Design review of a minibinder against a phosphopantetheine-binding protein

The site on this phosphopantetheine-binding protein from Actinomycetes posed a mixed chemical problem. Its helices presented flexible, greasy methionines among aspartates and arginines, so the 85-residue binder had to cover nonpolar surface while accommodating charges of both signs. All structures and effects on binding described here were computed, not measured.

Target sequence: MRDSSPADTRSHVRNEVAELLGIAAVEIDDDDDLLDHGLDSIRLMMLADRWRADGGPDAMALMADRRISAWADLLR

Starting binder: SDLERERLRALREVARFAREGAPAPFREIQRAVDDPERGERLVAEKRELIAGLDPGDPEERIAIEILRDYIAEYRRRAREREEAQ

Computed backbone of the complex, before any changes:
């Protein structure tokens, strides 16, 4: 019933996070705390900047819940 | 109050970086790496902003983390420049 594809959004978020961290996408679970993978606030701001053109959330919203699943929800 | 004013100043600074995106903080950090006097001011300013925030408040704890990571990124890049010379 939803127009957006949650799987497509999660896949895009996962791939961008993995690329930024220099690790394989399969190493990250959707509910992992991304700080445990080294995604500090500076790297997080890089992602927020990339997503700004598409109306993405600001860095404070991303900082509130650092999980791929949470970020995919914000981006839909 | 004076304490509330200092807290709001710190939160506005962090919100500015979040709103302006990655180029703004990276540019400020790089200028600080290129000029040691500016680097000393950057560290001192961010530390003072941190001191005005309450780590018991969830939003202010996020702001503290951003400011601490800002200082850490500056120091990392300053070490890299020194080692490259």
């Amino acid at each position: 019933m939803r127009d957006s594809s949650p799987a497509d959004t999660r896949s895009h978020v996962r791939n961008e996070v993995a690329e930024l961290l220099g690790i394989a996408a399969v190493e990250i679970d959707d509910d992992d705390d991304l700080l445990d993978h080294g995604l500090d606030s500076i790297r997080l701001m890089m992602l927020a900047d990339r997503w700004r053109a598409d109306g993405g959330p600001d860095a404070m919203a991303l900082m509130a819940d650092r999980r791929i699943s949470a970020w995919a929800d914000l981006l839909r | 109050s004076d304490l509330e004013r200092e807290r709001l100043r710190a939160l506005r600074e962090v919100a500015r970086f979040a709103r302006e995106g990655a180029p703004a903080p990276f540019r400020e950090i790089q200028r600080a790496v290129d000029d040691p006097e500016r680097g000393e001011r950057l560290v001192a300013e961010k530390r003072e902003l941190i001191a005005g925030l309450d780590p018991g408040d969830p939003e202010e704890r996020i702001a503290i983390e951003i400011l601490r990571d800002y200082i850490a990124e500056y120091r990392r890049r300053a070490r890299e420049r020194e080692e490259a010379q």

Each step was made on the incumbent, the best design up to that point. Residues belong to the binder unless assigned to the target.

1. Ala22 to Trp, Glu65 to Ser and Arg76 to Lys were combined. Ala22 had rested on target Met46, Glu65 had touched target Met63 and paired with target Arg66, and Arg76 had lain near target Arg43. What followed for predicted binding was severe impairment. No reliable pose emerged, perhaps because tryptophan crowded a tight spot or a salt bridge was removed.

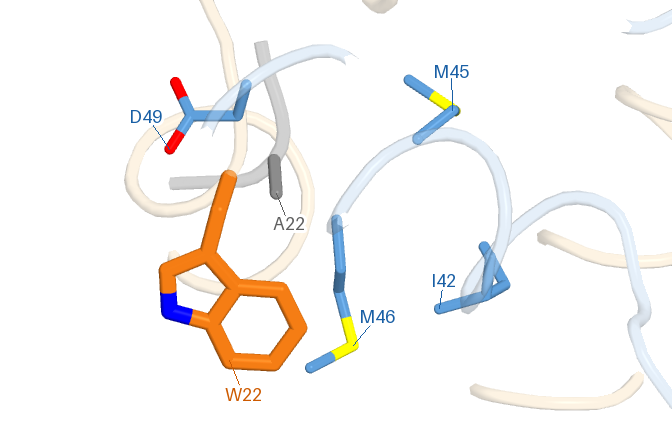
Ala22 to Trp near target Ile42, Met45, Met46 and Asp49, with the old side chain gray, the new one orange and target residues blue. Throughout, dashed lines are the polar contacts of just the one model drawn; the text follows the consensus of the predictions, so the two can differ.

2. Arg19 to Glu came with Glu45 to Ala and Arg47 to Glu. Only Arg19 had made steady contact, through a backbone hydrogen bond to target Arg52. The substitutions likely disfavored complex formation. Glu19 merely grazed that arginine, and the lost bond may have outweighed new packing of Phe17 on target Met45.

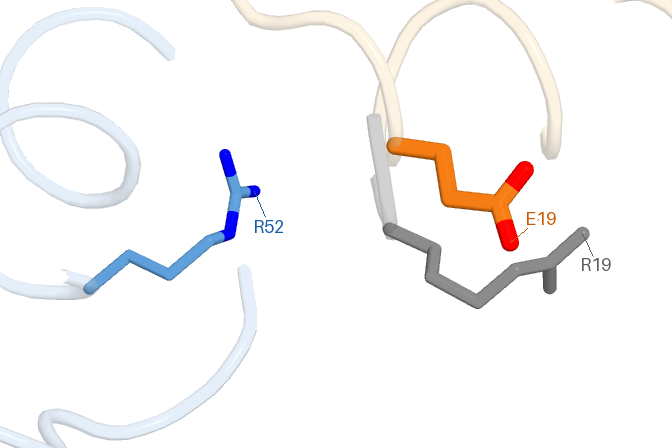
Arg19 to Glu beside target Arg52.

3. Ile62 to Leu was paired with Glu73 to Val. Ile62 had lain against target Met60 and Met63, while Glu73 had covered target Ile42 and formed a salt bridge with target Arg43. The modelled association was far weaker than the incumbent's. The pose became uncertain, possibly because valine could not pair with arginine or leucine fitted the methionines differently.

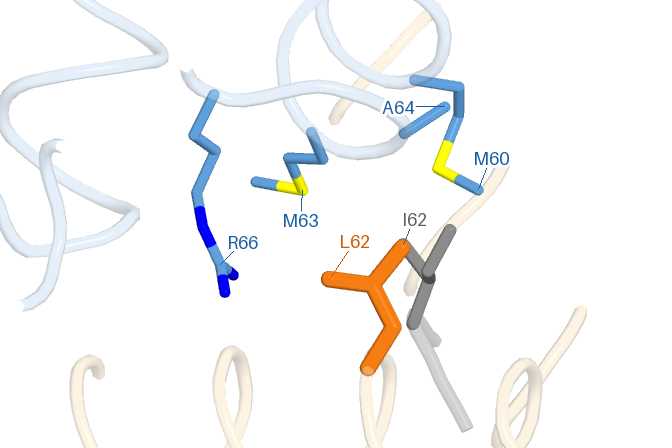
Ile62 to Leu near target Met60, Met63, Ala64 and Arg66.

4. Phe17 to Val, Glu20 to Asp and Tyr70 to Arg replaced peripheral residues. Phe17 had brushed target Met45, Glu20 target Asp49 and Arg52, and Tyr70 target Ile42. The variant looked like a much worse binder in prediction. It had no dependable placement, which the loss of such light contacts did not readily explain.

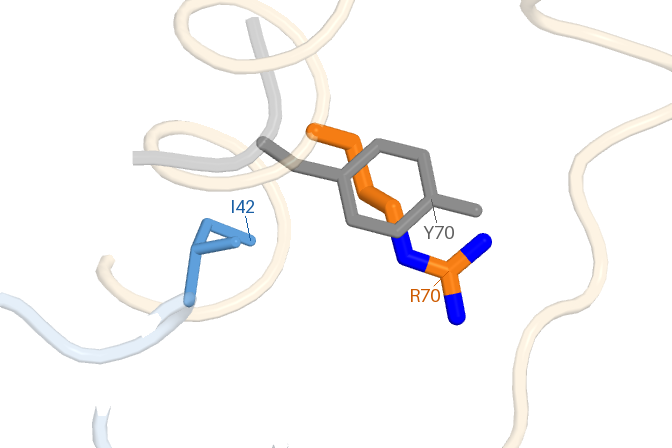
Tyr70 to Arg beside target Ile42, with the variant overlaid on the earlier pose.

5. Ile62 to Ala, Ile66 to Glu and Asp69 to Ala altered the fourth helix. The isoleucines had faced target Met60 and Met63, Ile66 only loosely, and Asp69 had hydrogen-bonded to target Ser41, including its backbone. With these applied, predicted binding fell sharply. No convincing complex formed, plausibly because packing and hydrogen bonds were removed while a charge was placed by the methionines.

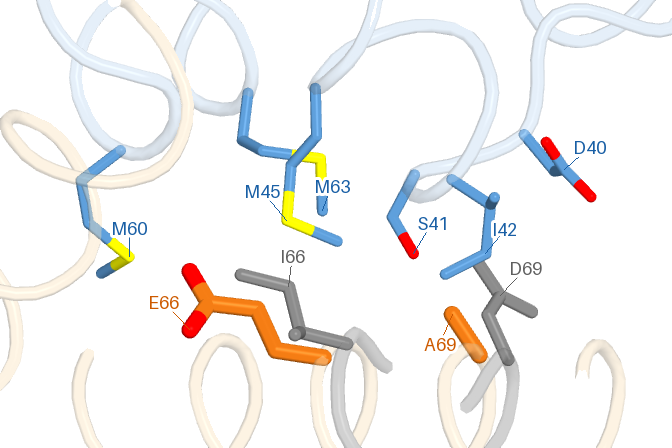
Asp69 to Ala and Ile66 to Glu, overlaid on the earlier pose near target Asp40, Ser41, Ile42, Met45, Met60 and Met63.

6. The binder was changed by Gly21 to Arg, Pro23 to Tyr and Asp69 to Arg. Gly21 and Pro23 had skimmed target Asp49, and Asp69 had held target Ser41. The computed result was a large impairment. The pose was unresolved. Arginine might have complemented nearby target Asp40, but could not replace aspartate as a hydrogen-bond acceptor, and all three substitutions added bulk.

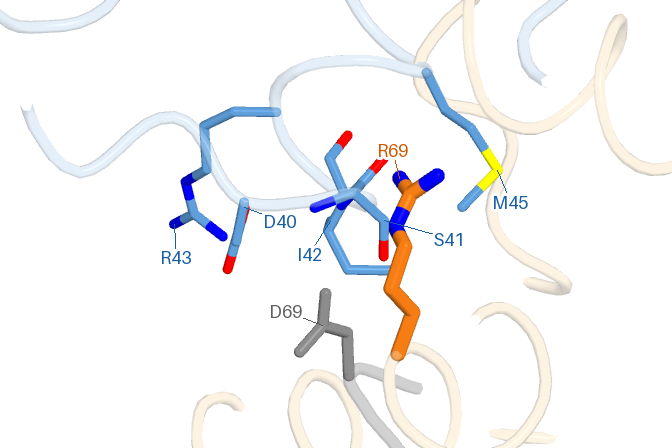
Asp69 to Arg, overlaid on the earlier pose near target Asp40, Ser41, Ile42, Arg43 and Met45.

7. Glu6 to Leu and Ala18 to Leu accompanied Arg76 to Lys. Glu6 had no steady partner, Ala18's backbone had bonded to target Arg52, and Arg76 had neighbored target Arg43. The set was predicted to favor complex formation and became the incumbent. Leu18 reached target Ala59 and Met60, while Leu6 stayed clear and Lys76 still faced a like charge. The new hydrophobic packing probably outweighed the loss of backbone bonds to target Arg52 and of packing on target Met63.

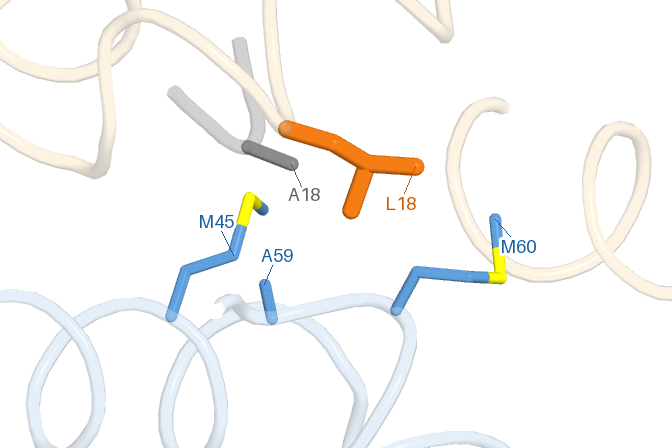
Ala18 to Leu near target Met45, Ala59 and Met60.

8. Arg19 to Glu was combined with Glu73 to Lys. Arg19 now only grazed target Arg52, while Glu73 still engaged target Ile42 and Arg43. The computed interaction was much weaker than the incumbent's. No pose could be trusted. Since Glu19 had allowed one in step 2, suspicion fell on Lys73, which would turn a salt bridge into repulsion.

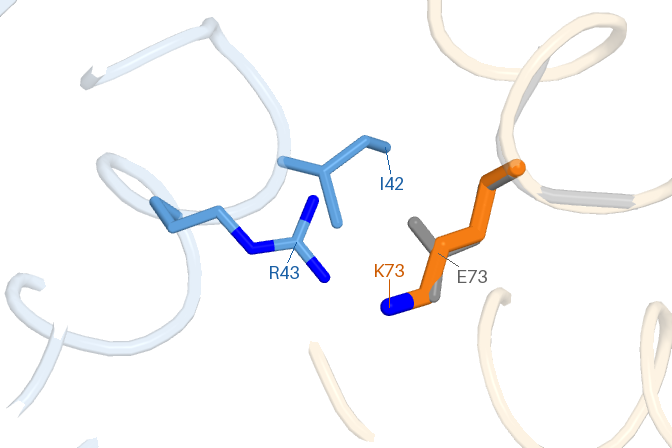
Edits included Glu73 to Lys, shown overlaid on the earlier pose beside target Ile42 and Arg43.

9. Leu18 to Lys came with Phe26 to Asn. Leu18 had covered target Ala59 and Met60, and Phe26 target Ile42 and Met46. The model looked like a far worse binder. It lacked a settled pose, presumably because polar groups would pay to shed water against these nonpolar patches.

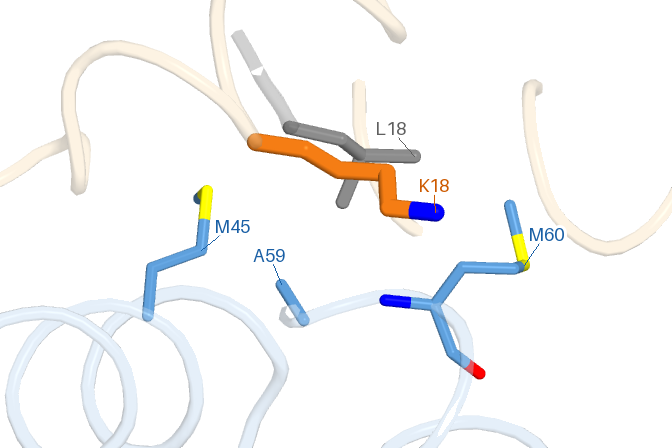
Leu18 to Lys, overlaid on the earlier pose near target Met45, Ala59 and Met60.

10. Ala24 to Gly came with Phe26 to Leu. Ala24 had no lasting contact, and Phe26 had spanned target Ile42 and Met46. With both applied, predicted binding went up, and the variant became the incumbent. Leu26 kept only target Met46, while Leu18 left target Ala59 and Ala22 left target Met46. These contacts did not explain the gain.

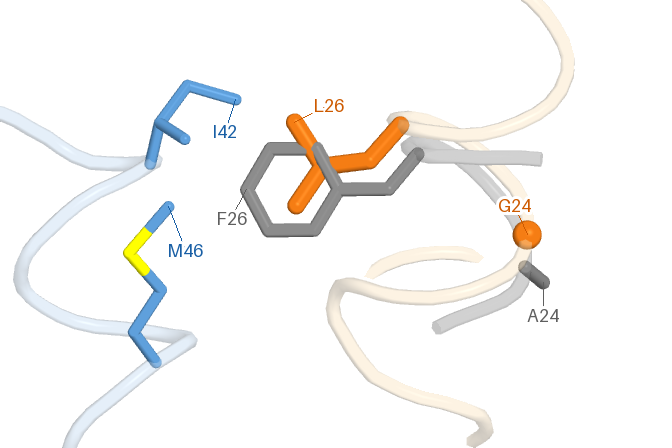
Phe26 to Leu and Ala24 to Gly, with target Ile42 and Met46.

11. The binder was changed by Asp69 to Leu and Lys76 to Ala. Asp69 had bonded to target Ser41 alongside target Asp40, and Lys76 had sat near target Arg43. Impaired binding was predicted. The binder adopted a different pose, with Leu69 against target Ser41, Leu44, Met45, Ala59, Met60 and Met63. Broader packing and relief from like charges apparently did not repay the lost hydrogen bonds.

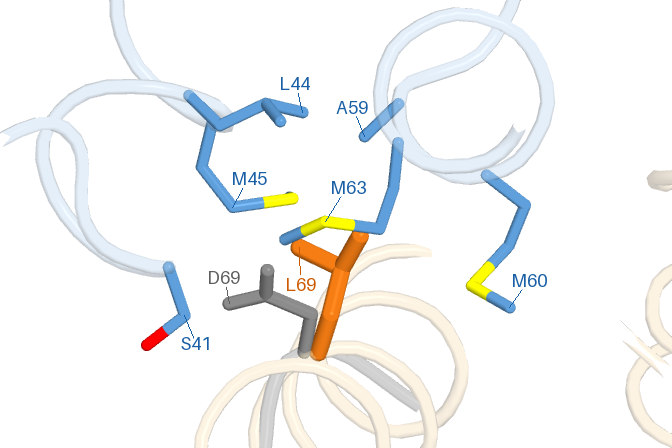
Asp69 to Leu near target Ser41, Leu44, Met45, Ala59, Met60 and Met63, with the old binder overlaid on the new pose.

12. Phe17 to Ile, Glu20 to Trp and Glu73 to Trp were made together. Phe17 had touched target Ile42 and Met45, Glu20 had brushed target Arg52, and Glu73 had paired with target Arg43. The set likely disfavored complex formation. Ile17 kept only target Met45, and Trp20 found no steady partner. Trp73 hydrogen-bonded to target Asp40 and spread over target Ile42, Arg43 and Met46, perhaps a poor trade for the salt bridge.

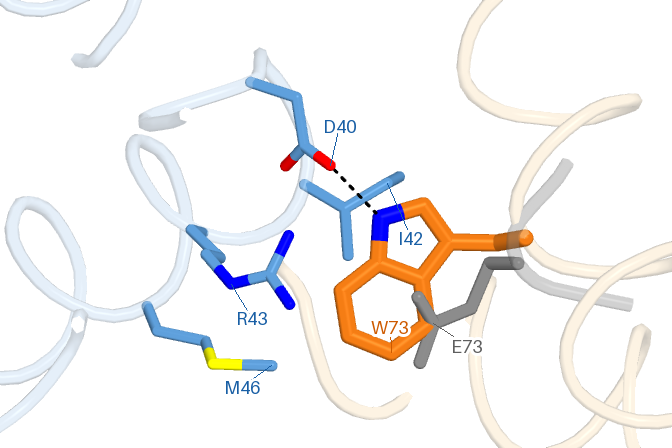
Glu73 to Trp near target Asp40, Ile42, Arg43 and Met46.

13. Leu18 to Glu was paired with Leu26 to Val. Leu18 had loosely bordered target Met45, Arg52, Ala59, Met60 and Met63, and Leu26 had rested on target Met46. The predicted association was far weaker than the incumbent's. Glu18 gained a backbone bond to target Arg52 but lay against target Met60 and near target Asp58, probably a hostile setting for an acid. The shorter Val26 scarcely reached target Met46.

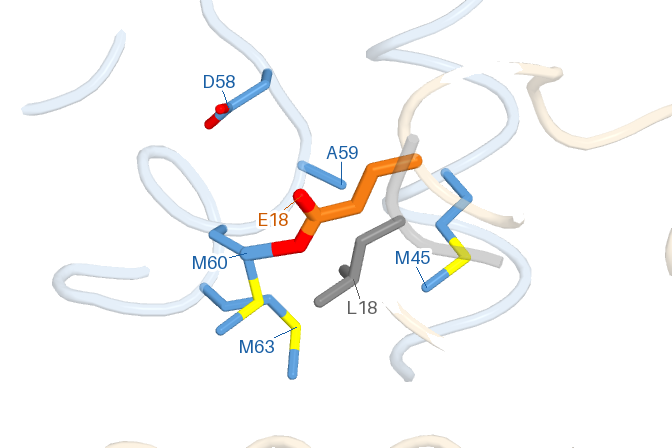
Leu18 to Glu near target Met45, Asp58, Ala59, Met60 and Met63.

14. Ala22 to Leu, Ile62 to Leu and Glu73 to Ile were combined. Ala22 had touched target Met45 and bonded through its backbone to target Asp49, Ile62 had met target Met60, and Glu73 had engaged target Ile42 and Arg43. In prediction, this looked like a much worse binder. No credible pose remained, consistent with crowding at position 22 or loss of the salt bridge.

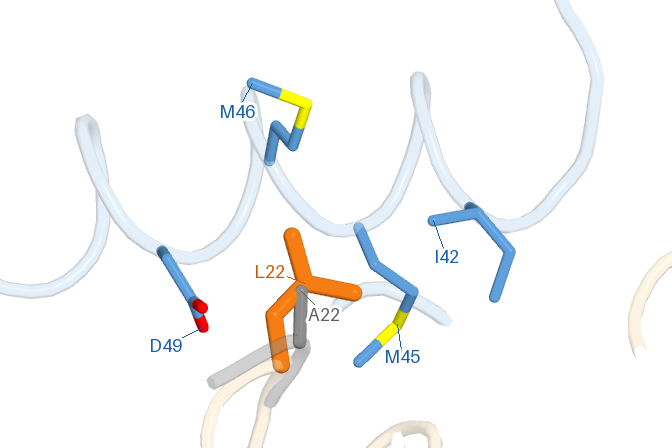
Ala22 to Leu near target Ile42, Met45, Met46 and Asp49.

15. Arg19 to Ile, Leu26 to Phe and Ile62 to Leu replaced residues that had grazed target Arg52, touched target Met46 and touched target Met60, respectively. With these applied, computed binding dropped steeply. Ile19 reached target Met60 and made a backbone bond to target Arg52, Phe26 regained target Ile42, and Leu62 moved to target Met63. Ala22, however, lost target Met45 and Asp49, suggesting poorer seating overall.

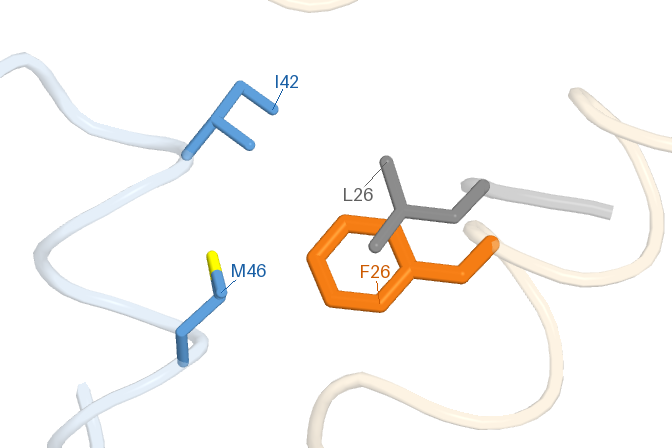
Leu26 to Phe beside target Ile42 and Met46.

16. The binder was changed by Phe17 to Lys and Pro23 to Lys. Phe17 had lain on target Ile42 and Met45, and Pro23 had skimmed target Asp49. Essentially no net effect on binding was predicted, so the incumbent stayed. Both lysines made only glancing contact. Closer packing by Leu18 and Ala22 may have offset the missing ring.

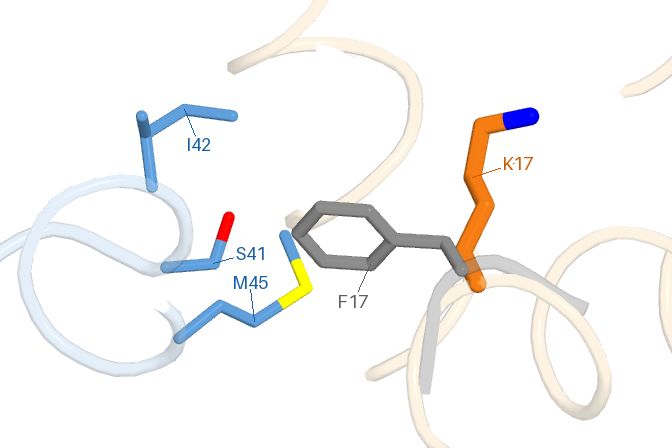
Phe17 to Lys near target Ser41, Ile42 and Met45.

17. Arg5 to Glu, Pro23 to Gly and Ile66 to Val were combined. Arg5 had no steady partner, Pro23 had brushed target Asp49, and Ile66 had pressed on target Met63. The set was predicted to favor complex formation and became the incumbent. None of the new residues made firm contact, but Leu18 gained target Met45 and Ala59, and Ala22 gained target Met46. Smaller side chains may have let these two settle in, although Phe17 and Leu26 lost methionine contacts.

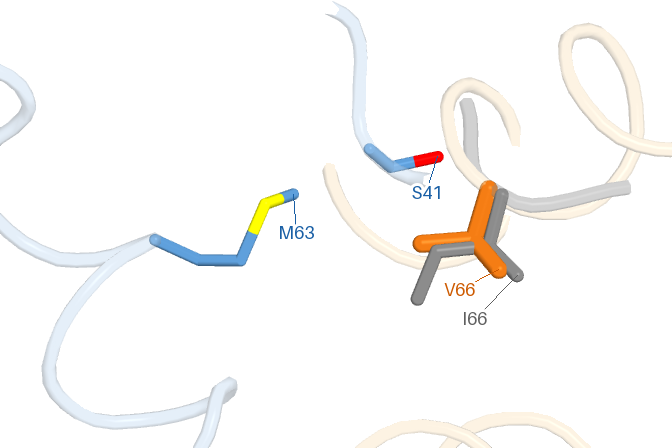
Ile66 to Val near target Ser41 and Met63.

The best design carried the substitutions of steps 7, 10 and 17. It was predicted to bind far better than the starting binder, with a confidently modelled interface.

Final binder: SDLEELRLRALREVARFLREGAGGPLREIQRAVDDPERGERLVAEKRELIAGLDPGDPEERIAIEVLRDYIAEYRKRAREREEAQ

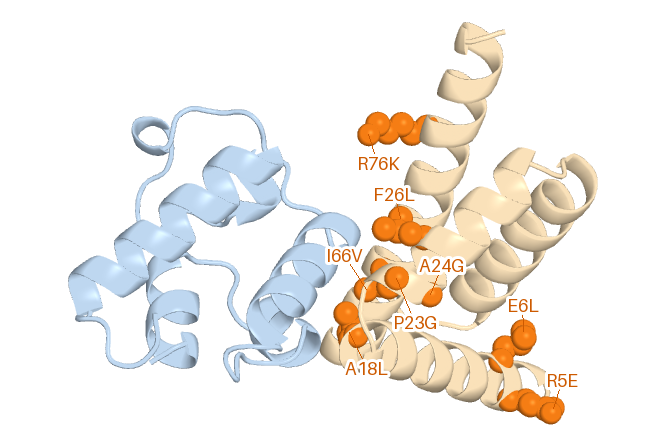
The final complex, with the target pale blue, the binder pale orange and side chains that differ from the start as orange spheres.

The predictions favored a hydrophobic center, with Leu18 on target Met45, Ala59 and Met60, a small Ala22 on target Met45 and Met46, and Ile62 on target Met63. Around it they favored acidic side chains: Asp69 hydrogen-bonded to target Ser41, Glu73 paired with target Arg43 while covering target Ile42, and Glu65 paired with target Arg66. Asp69 and Glu73 were worth keeping despite the like charge of target Asp40. Backbone bonds from positions 18, 19 and 22 to target Ala59, Arg52 and Asp49, respectively, completed the interface.

The predictions argued against charge at position 18, bulk at 22, short or polar side chains at 26, and replacement of Ile62, Asp69 or Glu73. Because substitutions were always made in groups, these preferences remained inferences, and extra hydrophobic contact alone was no guarantee of better predicted binding.